# Tuning a minibinder against a helical face of a bacterial orphan protein

The binder covered a helical face of a bacterial orphan protein (possibly a single domain of it), a surface mixing leucines, a valine and a tyrosine with charged and polar side chains. The 89-residue minibinder met it mainly through helix 4, with helix 1 alongside. All structures and outcomes here were computed, and none was confirmed by experiment.

Target: MNRKVRGSNFMVTSNFWNNEFPDGEYSKSADEMQYINRILSTVAAQDIPAEKRGQVADYILFSLRHETIESAFKDKLEYLLVQLQEFQAK

Starting design: NLLVHEMRRNAKVIEPKFEKKFPDNKEILKILKKIEKFEEGEVENVLKYIKKIRKVVDKGDPDDKTVFLIRISLRVLERKAKKLRKELQ

Predicted structure:
């Protein structure tokens, strides 16, 4: 009997969004930012819970202004920011 | 083609932000409207238009959030235009 192999699906859970983008203003360590940047480089704007999209856009904008994004993720985070801007446009 | 649609949408997001910060520059506003309706074969024109727009935007206040967002959106648009040009070759 062949079972379908349950491969690793890349998945971002509600725990990630609540843990990394909690209500209120929190500073993030460099290690935390590297982790967040890696995860954000793999998602599209529609994957982000609607209530967190503002915080994610603000995080990316802040990170771009302060140049705290590793070069490997910068282009993808810029794409995500633009997608988030399109979601907010009429 | 998905890139063409994404590029047109990107220009539609840029235009009202540009008008807000550079309301007197009617030439660039017309250029943005051309990008919003460009056809796939016009990608070289779009690349030239992006350079013209960036030249004006770079004179804006670098600390202004809207000006900074326009600059980011232009970089994303340019990368998509270069990708489209490569696909058409």
């Amino acid at each position: 009997m062949n079972r379908k192999v349950r491969g690793s699906n890349f998945m971002v859970t509600s725990n990630f969004w609540n843990n990394e983008f909690p209500d209120g203003e929190y500073s993030k360590s460099a290690d935390e930012m590297q982790y967040i940047n890696r995860i954000l480089s793999t998602v599209a704007a529609q994957d982000i819970p609607a209530e967190k999209r503002g915080q994610v856009a603000d995080y990316i904008l802040f990170s771009l202004r302060h140049e705290t994004i590793e070069s490997a993720f910068k282009d993808k985070l810029e794409y995500l920011l633009v997608q988030l801007q399109e979601f907010q446009a009429k | 083609n998905l890139l063409v649609h994404e590029m047109r949408r990107n220009a539609k997001v840029i235009e009202p932000k540009f008008e807000k910060k550079f309301p007197d520059n009617k030439e660039i506003l017309k250029i943005l409207k051309k990008i919003e309706k460009f056809e796939e074969g016009e990608v070289e024109n779009v690349l030239k238009y992006i350079k013209k727009i960036r030249k004006v935007v770079d004179k804006g206040d670098p600390d202004d959030k809207t000006v900074f967002l326009i600059r980011i959106s232009l970089r994303v648009l340019e990368r998509k235009a270069k990708k489209l040009r490569k696909e058409l070759q």

## 1. K17L and I72M

The binder's K17, on helix 1, grazed target Q85, while I72, on helix 4, packed against target L64 and E78. K17L with I72M appeared to compromise predicted binding severely, and the starting design stayed. No reliable complex emerged. The longer methionine may have crowded the interface, but losing the lysine could also have mattered.

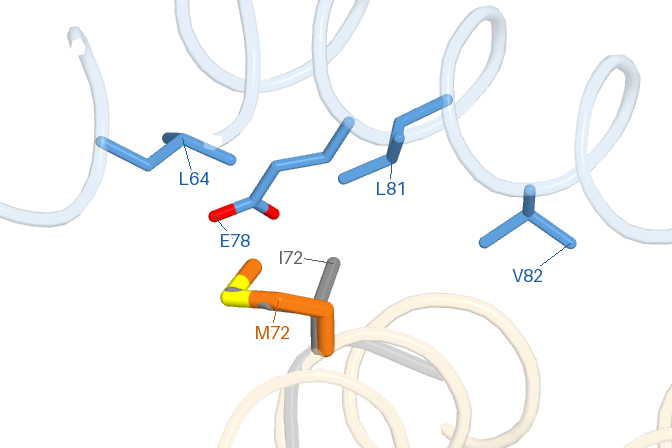
I72M laid onto the earlier pose near target L64, E78, L81 and V82, with the old side chain gray, the new one orange and target residues blue. In every panel, a dashed line is a polar contact in that particular model; the text counts only contacts that most of the models share.

## 2. E6I and F68V

The binder's E6, on helix 1, only brushed target E86, whereas F68, on helix 4, lay against target L61, L64 and R65. Modelled engagement by the E6I/F68V variant waned sharply, and it was dropped. Its placement was uncertain. Valine probably could not cover the ring's hydrophobic patch, though E6I was not tested separately.

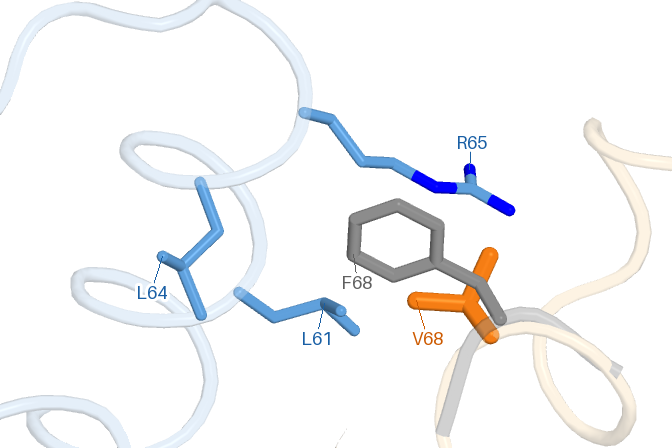
F68V laid onto the earlier pose beside target L61, L64 and R65.

## 3. L69I and I72V

On binder helix 4, L69 touched target L61, L81 and Q85, and I72 touched L64 and E78. With L69I and I72V, what followed for predicted binding was enhancement, making this the best design so far. I69 kept target L61 and Q85, and V72 kept E78. The binder's R75 also no longer sat close to the like-charged target K74. Compact, β-branched side chains may have let the helix seat better.

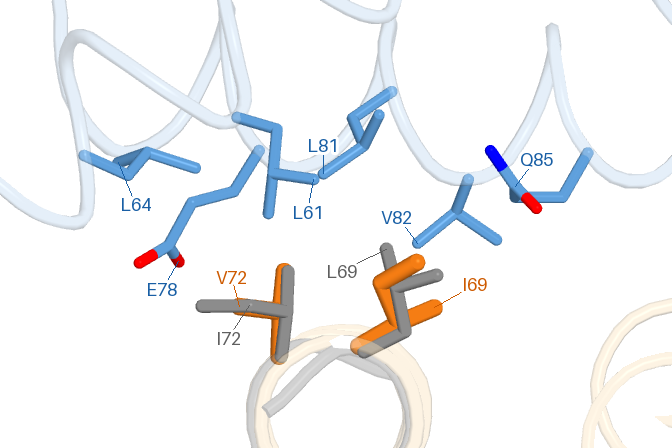
L69I and I72V among target L61, L64, E78, L81, V82 and Q85.

## 4. V76M and K80M

Farther along binder helix 4, V76 nestled against target E78, Y79 and V82, and K80 rested on Y79. V76M with K80M appeared to weaken computed binding drastically and was discarded. The model could not settle on a complex. Methionine may have been too long for the valine's niche, although the lysine's charge disappeared too.

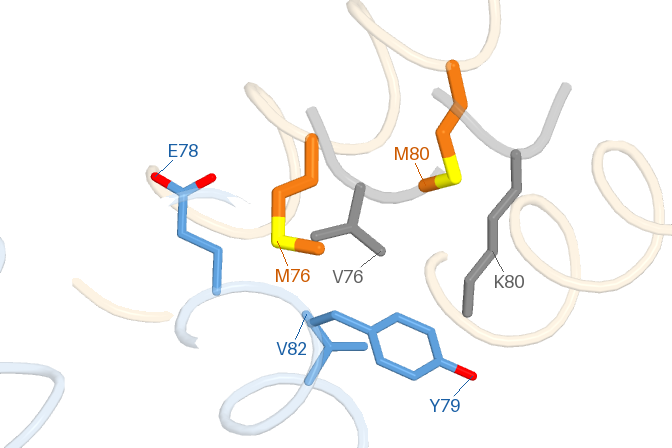
V76M and K80M near target E78, Y79 and V82.

## 5. P16N and T66I

Neither the binder's P16, in helix 1, nor T66, in helix 4, touched the target consistently. Predicted engagement by the P16N/T66I variant intensified, and both mutations were carried forward. The new residues made no stable contact either, but binder K17 now packed on target Q85. Removing a proline may have regularized helix 1, though T66I could have contributed.

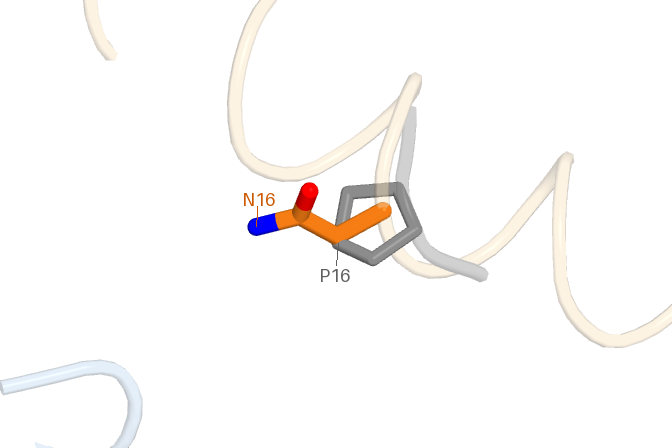
P16N, with no target residue close enough to be drawn.

## 6. K65R

The binder's K65, early in helix 4, leaned on target L61. K65R had no net effect on expected binding, so lysine stayed. Arginine kept L61 and formed a salt bridge with target D58. Either long, positive side chain seemed to suit this spot.

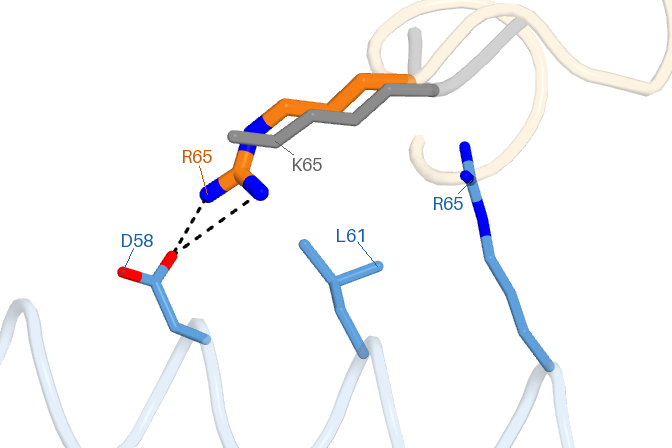
K65R with target D58, L61 and R65.

## 7. I69L

Binder I69, at this stage packed on target Q85, was returned to leucine. I69L appeared to compromise predicted binding, and isoleucine was retained. Leucine reached target L61 and L81 as well as Q85, but binder R79 lost a hydrogen bond to the backbone of target D75. Leucine's shape perhaps shifted the helix at a cost farther along. This single mutation supported a role for L69I in variant 3.

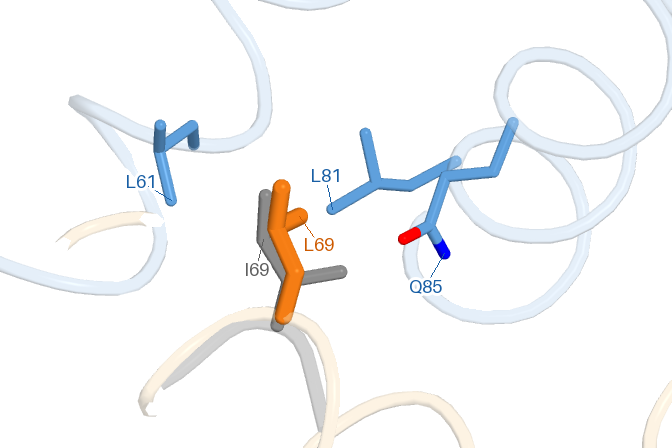
I69L against target L61, L81 and Q85.

## 8. N10A

The binder's N10, on helix 1, skimmed target V82 and E86. Modelled engagement by the N10A variant strengthened, and it became the best design so far. Alanine itself scarcely reached V82, but its neighbours gained packing: binder E6 on target Y79, R9 on E86 and V13 on V82. A small, helix-favoring residue probably let helix 1 lie closer.

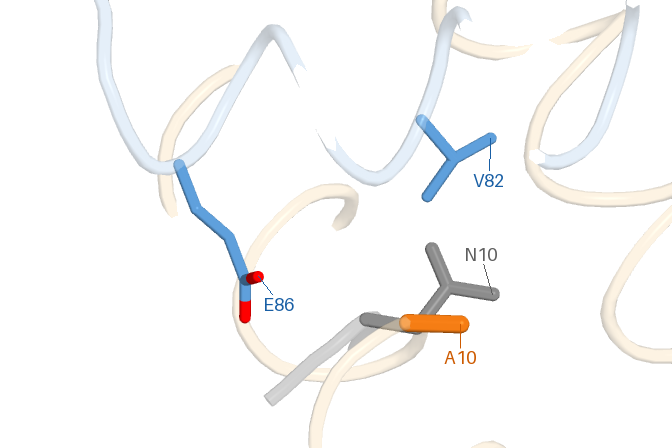
N10A facing target V82 and E86.

## 9. K20E and D63S

The binder's K20, in helix 1, grazed target K90, and loop residue D63 made a backbone hydrogen bond to target R65. K20E with D63S left predicted binding essentially unchanged, and neither was kept. E20 found no lasting partner, and binder N16 lost packing it had acquired on target K90. S63 preserved the hydrogen bond, as one would expect of a main-chain interaction.

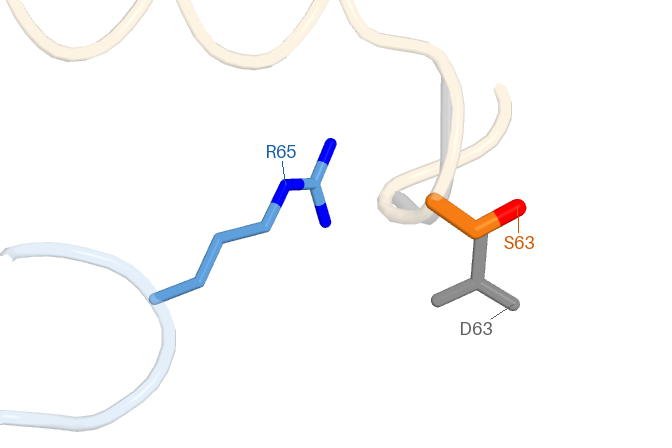
D63S beside target R65.

## 10. V13I and K80Y

Binder V13, on helix 1, packed against target V82, Q85 and E86, and K80 against Y79. V13I with K80Y appeared to reduce computed binding, and the pair was set aside. Both residues kept their partners. Binder D64 gained a backbone hydrogen bond to target R65, while N16 lost target K90. These contacts did not clearly explain the decline.

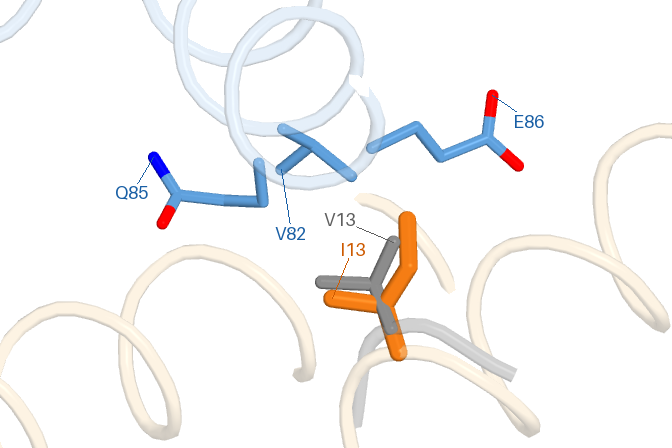
V13I against target V82, Q85 and E86.

## 11. R79L

The binder's R79, on helix 4, formed salt bridges with target D75 and E78, also packing on D75 and hydrogen-bonding to its backbone. Predicted engagement by the R79L variant collapsed, so arginine remained. No dependable pose was found. Leucine offers neither charge nor a side-chain hydrogen bond, which likely left this acidic patch without a partner.

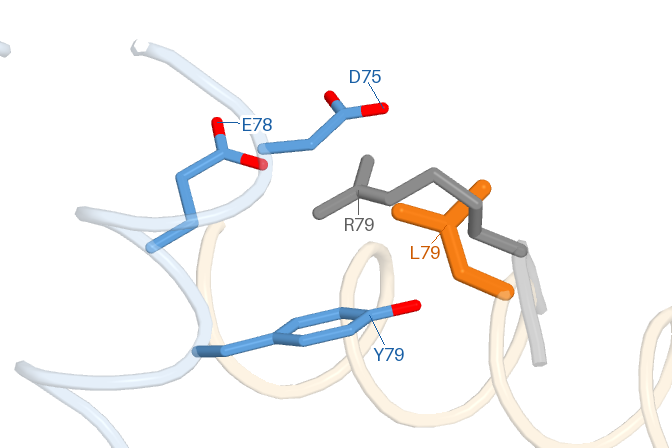
R79L near target D75, E78 and Y79.

## 12. K17R and F68W

Binder K17 by now packed on and hydrogen-bonded to target Q85, and F68 covered target L61, L64 and R65. K17R and F68W brought an impairment of modelled binding and were not adopted. R17 bonded to Q85, including its backbone, and W68 kept the phenylalanine's partners, but binder N16 lost target K90. Either larger side chain might have nudged the binder out of position.

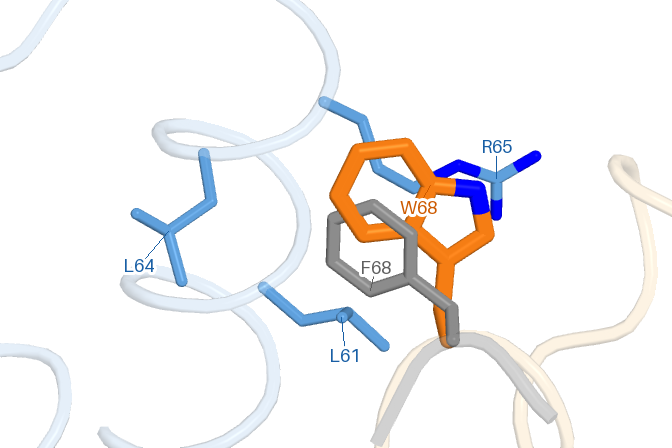
F68W against target L61, L64 and R65.

## 13. F68K and I69Y

The binder's F68 and I69 shared target L61, with F68 also on L64 and R65, and I69 on Q85. F68K with I69Y appeared to damage predicted binding heavily, and the variant was rejected. It gave no convincing complex. Lysine would put a positive charge beside target leucines and R65, and tyrosine may have been too bulky; either could have been responsible.

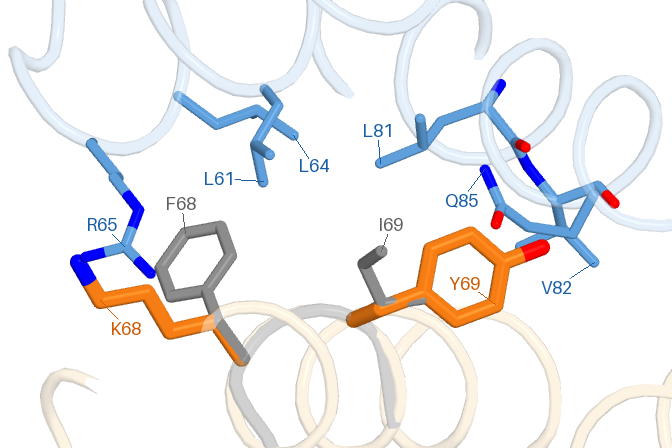
F68K and I69Y laid onto the earlier pose near target L61, L64, R65, L81, V82 and Q85.

## 14. F68L and R75F

Binder F68 sat on target L61, L64 and R65, while R75, also on helix 4, formed a salt bridge with target E78. Computed engagement by the F68L/R75F variant fell steeply, leaving the best design so far in place. The docking was unresolved. Losing the ring at 68, the charge pair at 75, or both could account for this.

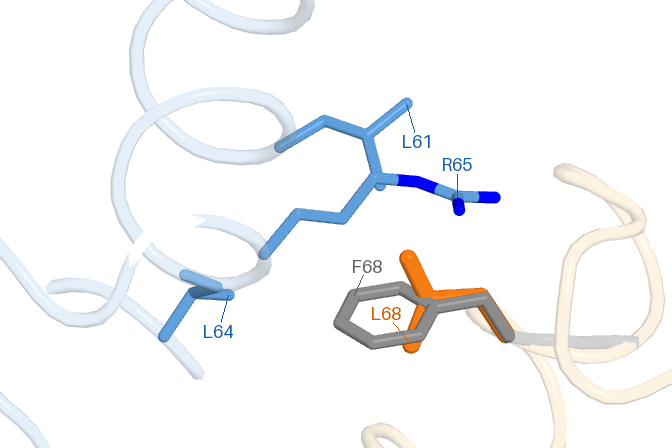
F68L laid onto the earlier pose beside target L61, L64 and R65.

## 15. R9A and A10N

On binder helix 1, R9 packed and formed a salt bridge with target E86, and A10 lightly touched target V82. R9A and A10N lowered expected binding and were not kept. A9 hardly reached E86, and N10 skimmed V82 and E86. Packing was lost between binder E6 and target Y79, V13 and V82, and N16 and K90. This largely mirrored variant 8, suggesting that asparagine held helix 1 away, though the missing salt bridge may also have counted.

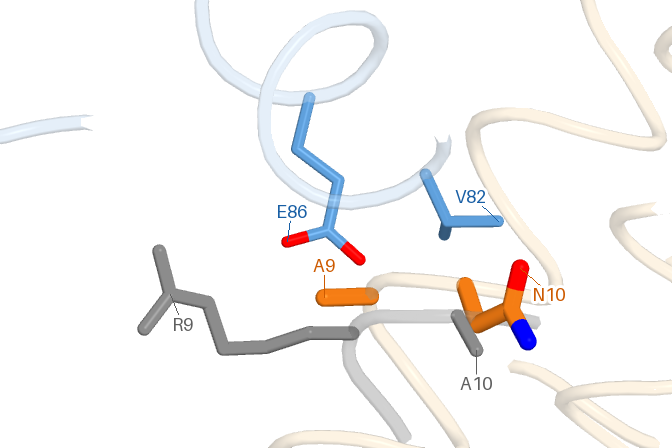
R9A and A10N opposite target V82 and E86.

## 16. K17R and V72A

Binder K17 engaged target Q85, and V72 now packed against target L64, E78 and L81. K17R with V72A appeared to compromise predicted binding profoundly, and it was dropped. No credible pose remained. Since variant 12 had still docked with K17R, a cavity left by alanine was the likelier cause, though unproven.

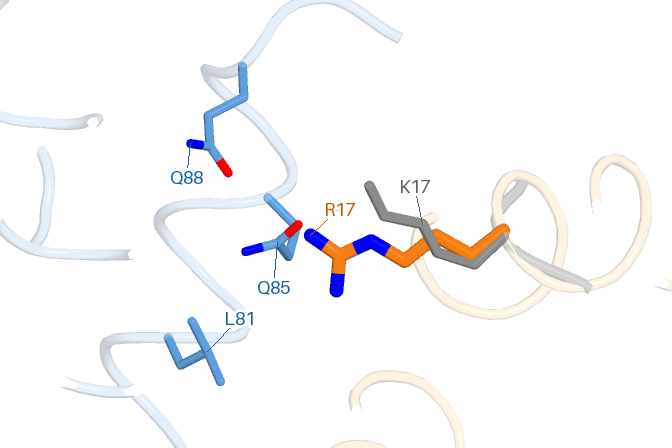
K17R laid onto the earlier pose near target L81, Q85 and Q88.

## The final design

The best design overall was variant 8, carrying N10A, P16N, T66I, L69I and I72V. Its interface was confidently modelled, and its predicted binding was far better than the starting design's.

Final design: NLLVHEMRRAAKVIENKFEKKFPDNKEILKILKKIEKFEEGEVENVLKYIKKIRKVVDKGDPDDKIVFIIRVSLRVLERKAKKLRKELQ

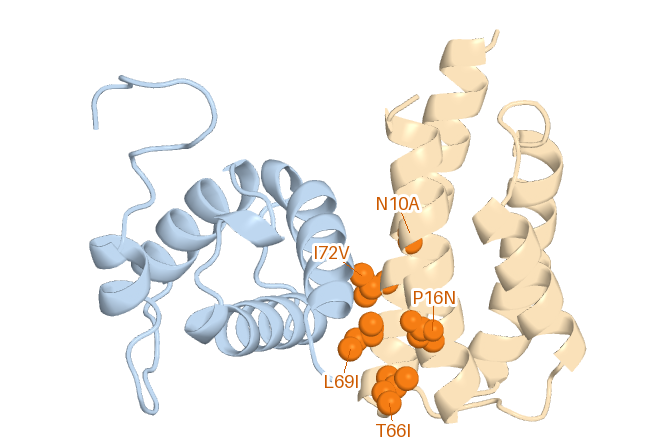
The whole final complex, with the target pale blue, the binder pale orange and side chains that differ from the start as orange spheres.

## What this target wants

The predictions favored a closely fitted hydrophobic strip on binder helix 4: phenylalanine at 68 over target L61, L64 and R65, isoleucine rather than leucine at 69, and valines at 72 and 76 against the stretch from E78 to V82. Every variant that replaced F68 or V76, or put methionine or alanine at 72, fared worse, although each carried a second mutation.

Around that strip, they favored positive binder side chains facing the target's acids. The evidence was clearest for R79 against target D75 and E78, and less direct for R75 against E78 and R9 against E86. At binder position 65, lysine and arginine served equally, and the final model's lysine also paired with target D58.

On binder helix 1, the predictions favored a small residue at 10, V13 against target V82, K17 on target Q85, and possibly no proline at 16. They argued against adding bulk to the packed positions or trading salt bridges for hydrophobic side chains.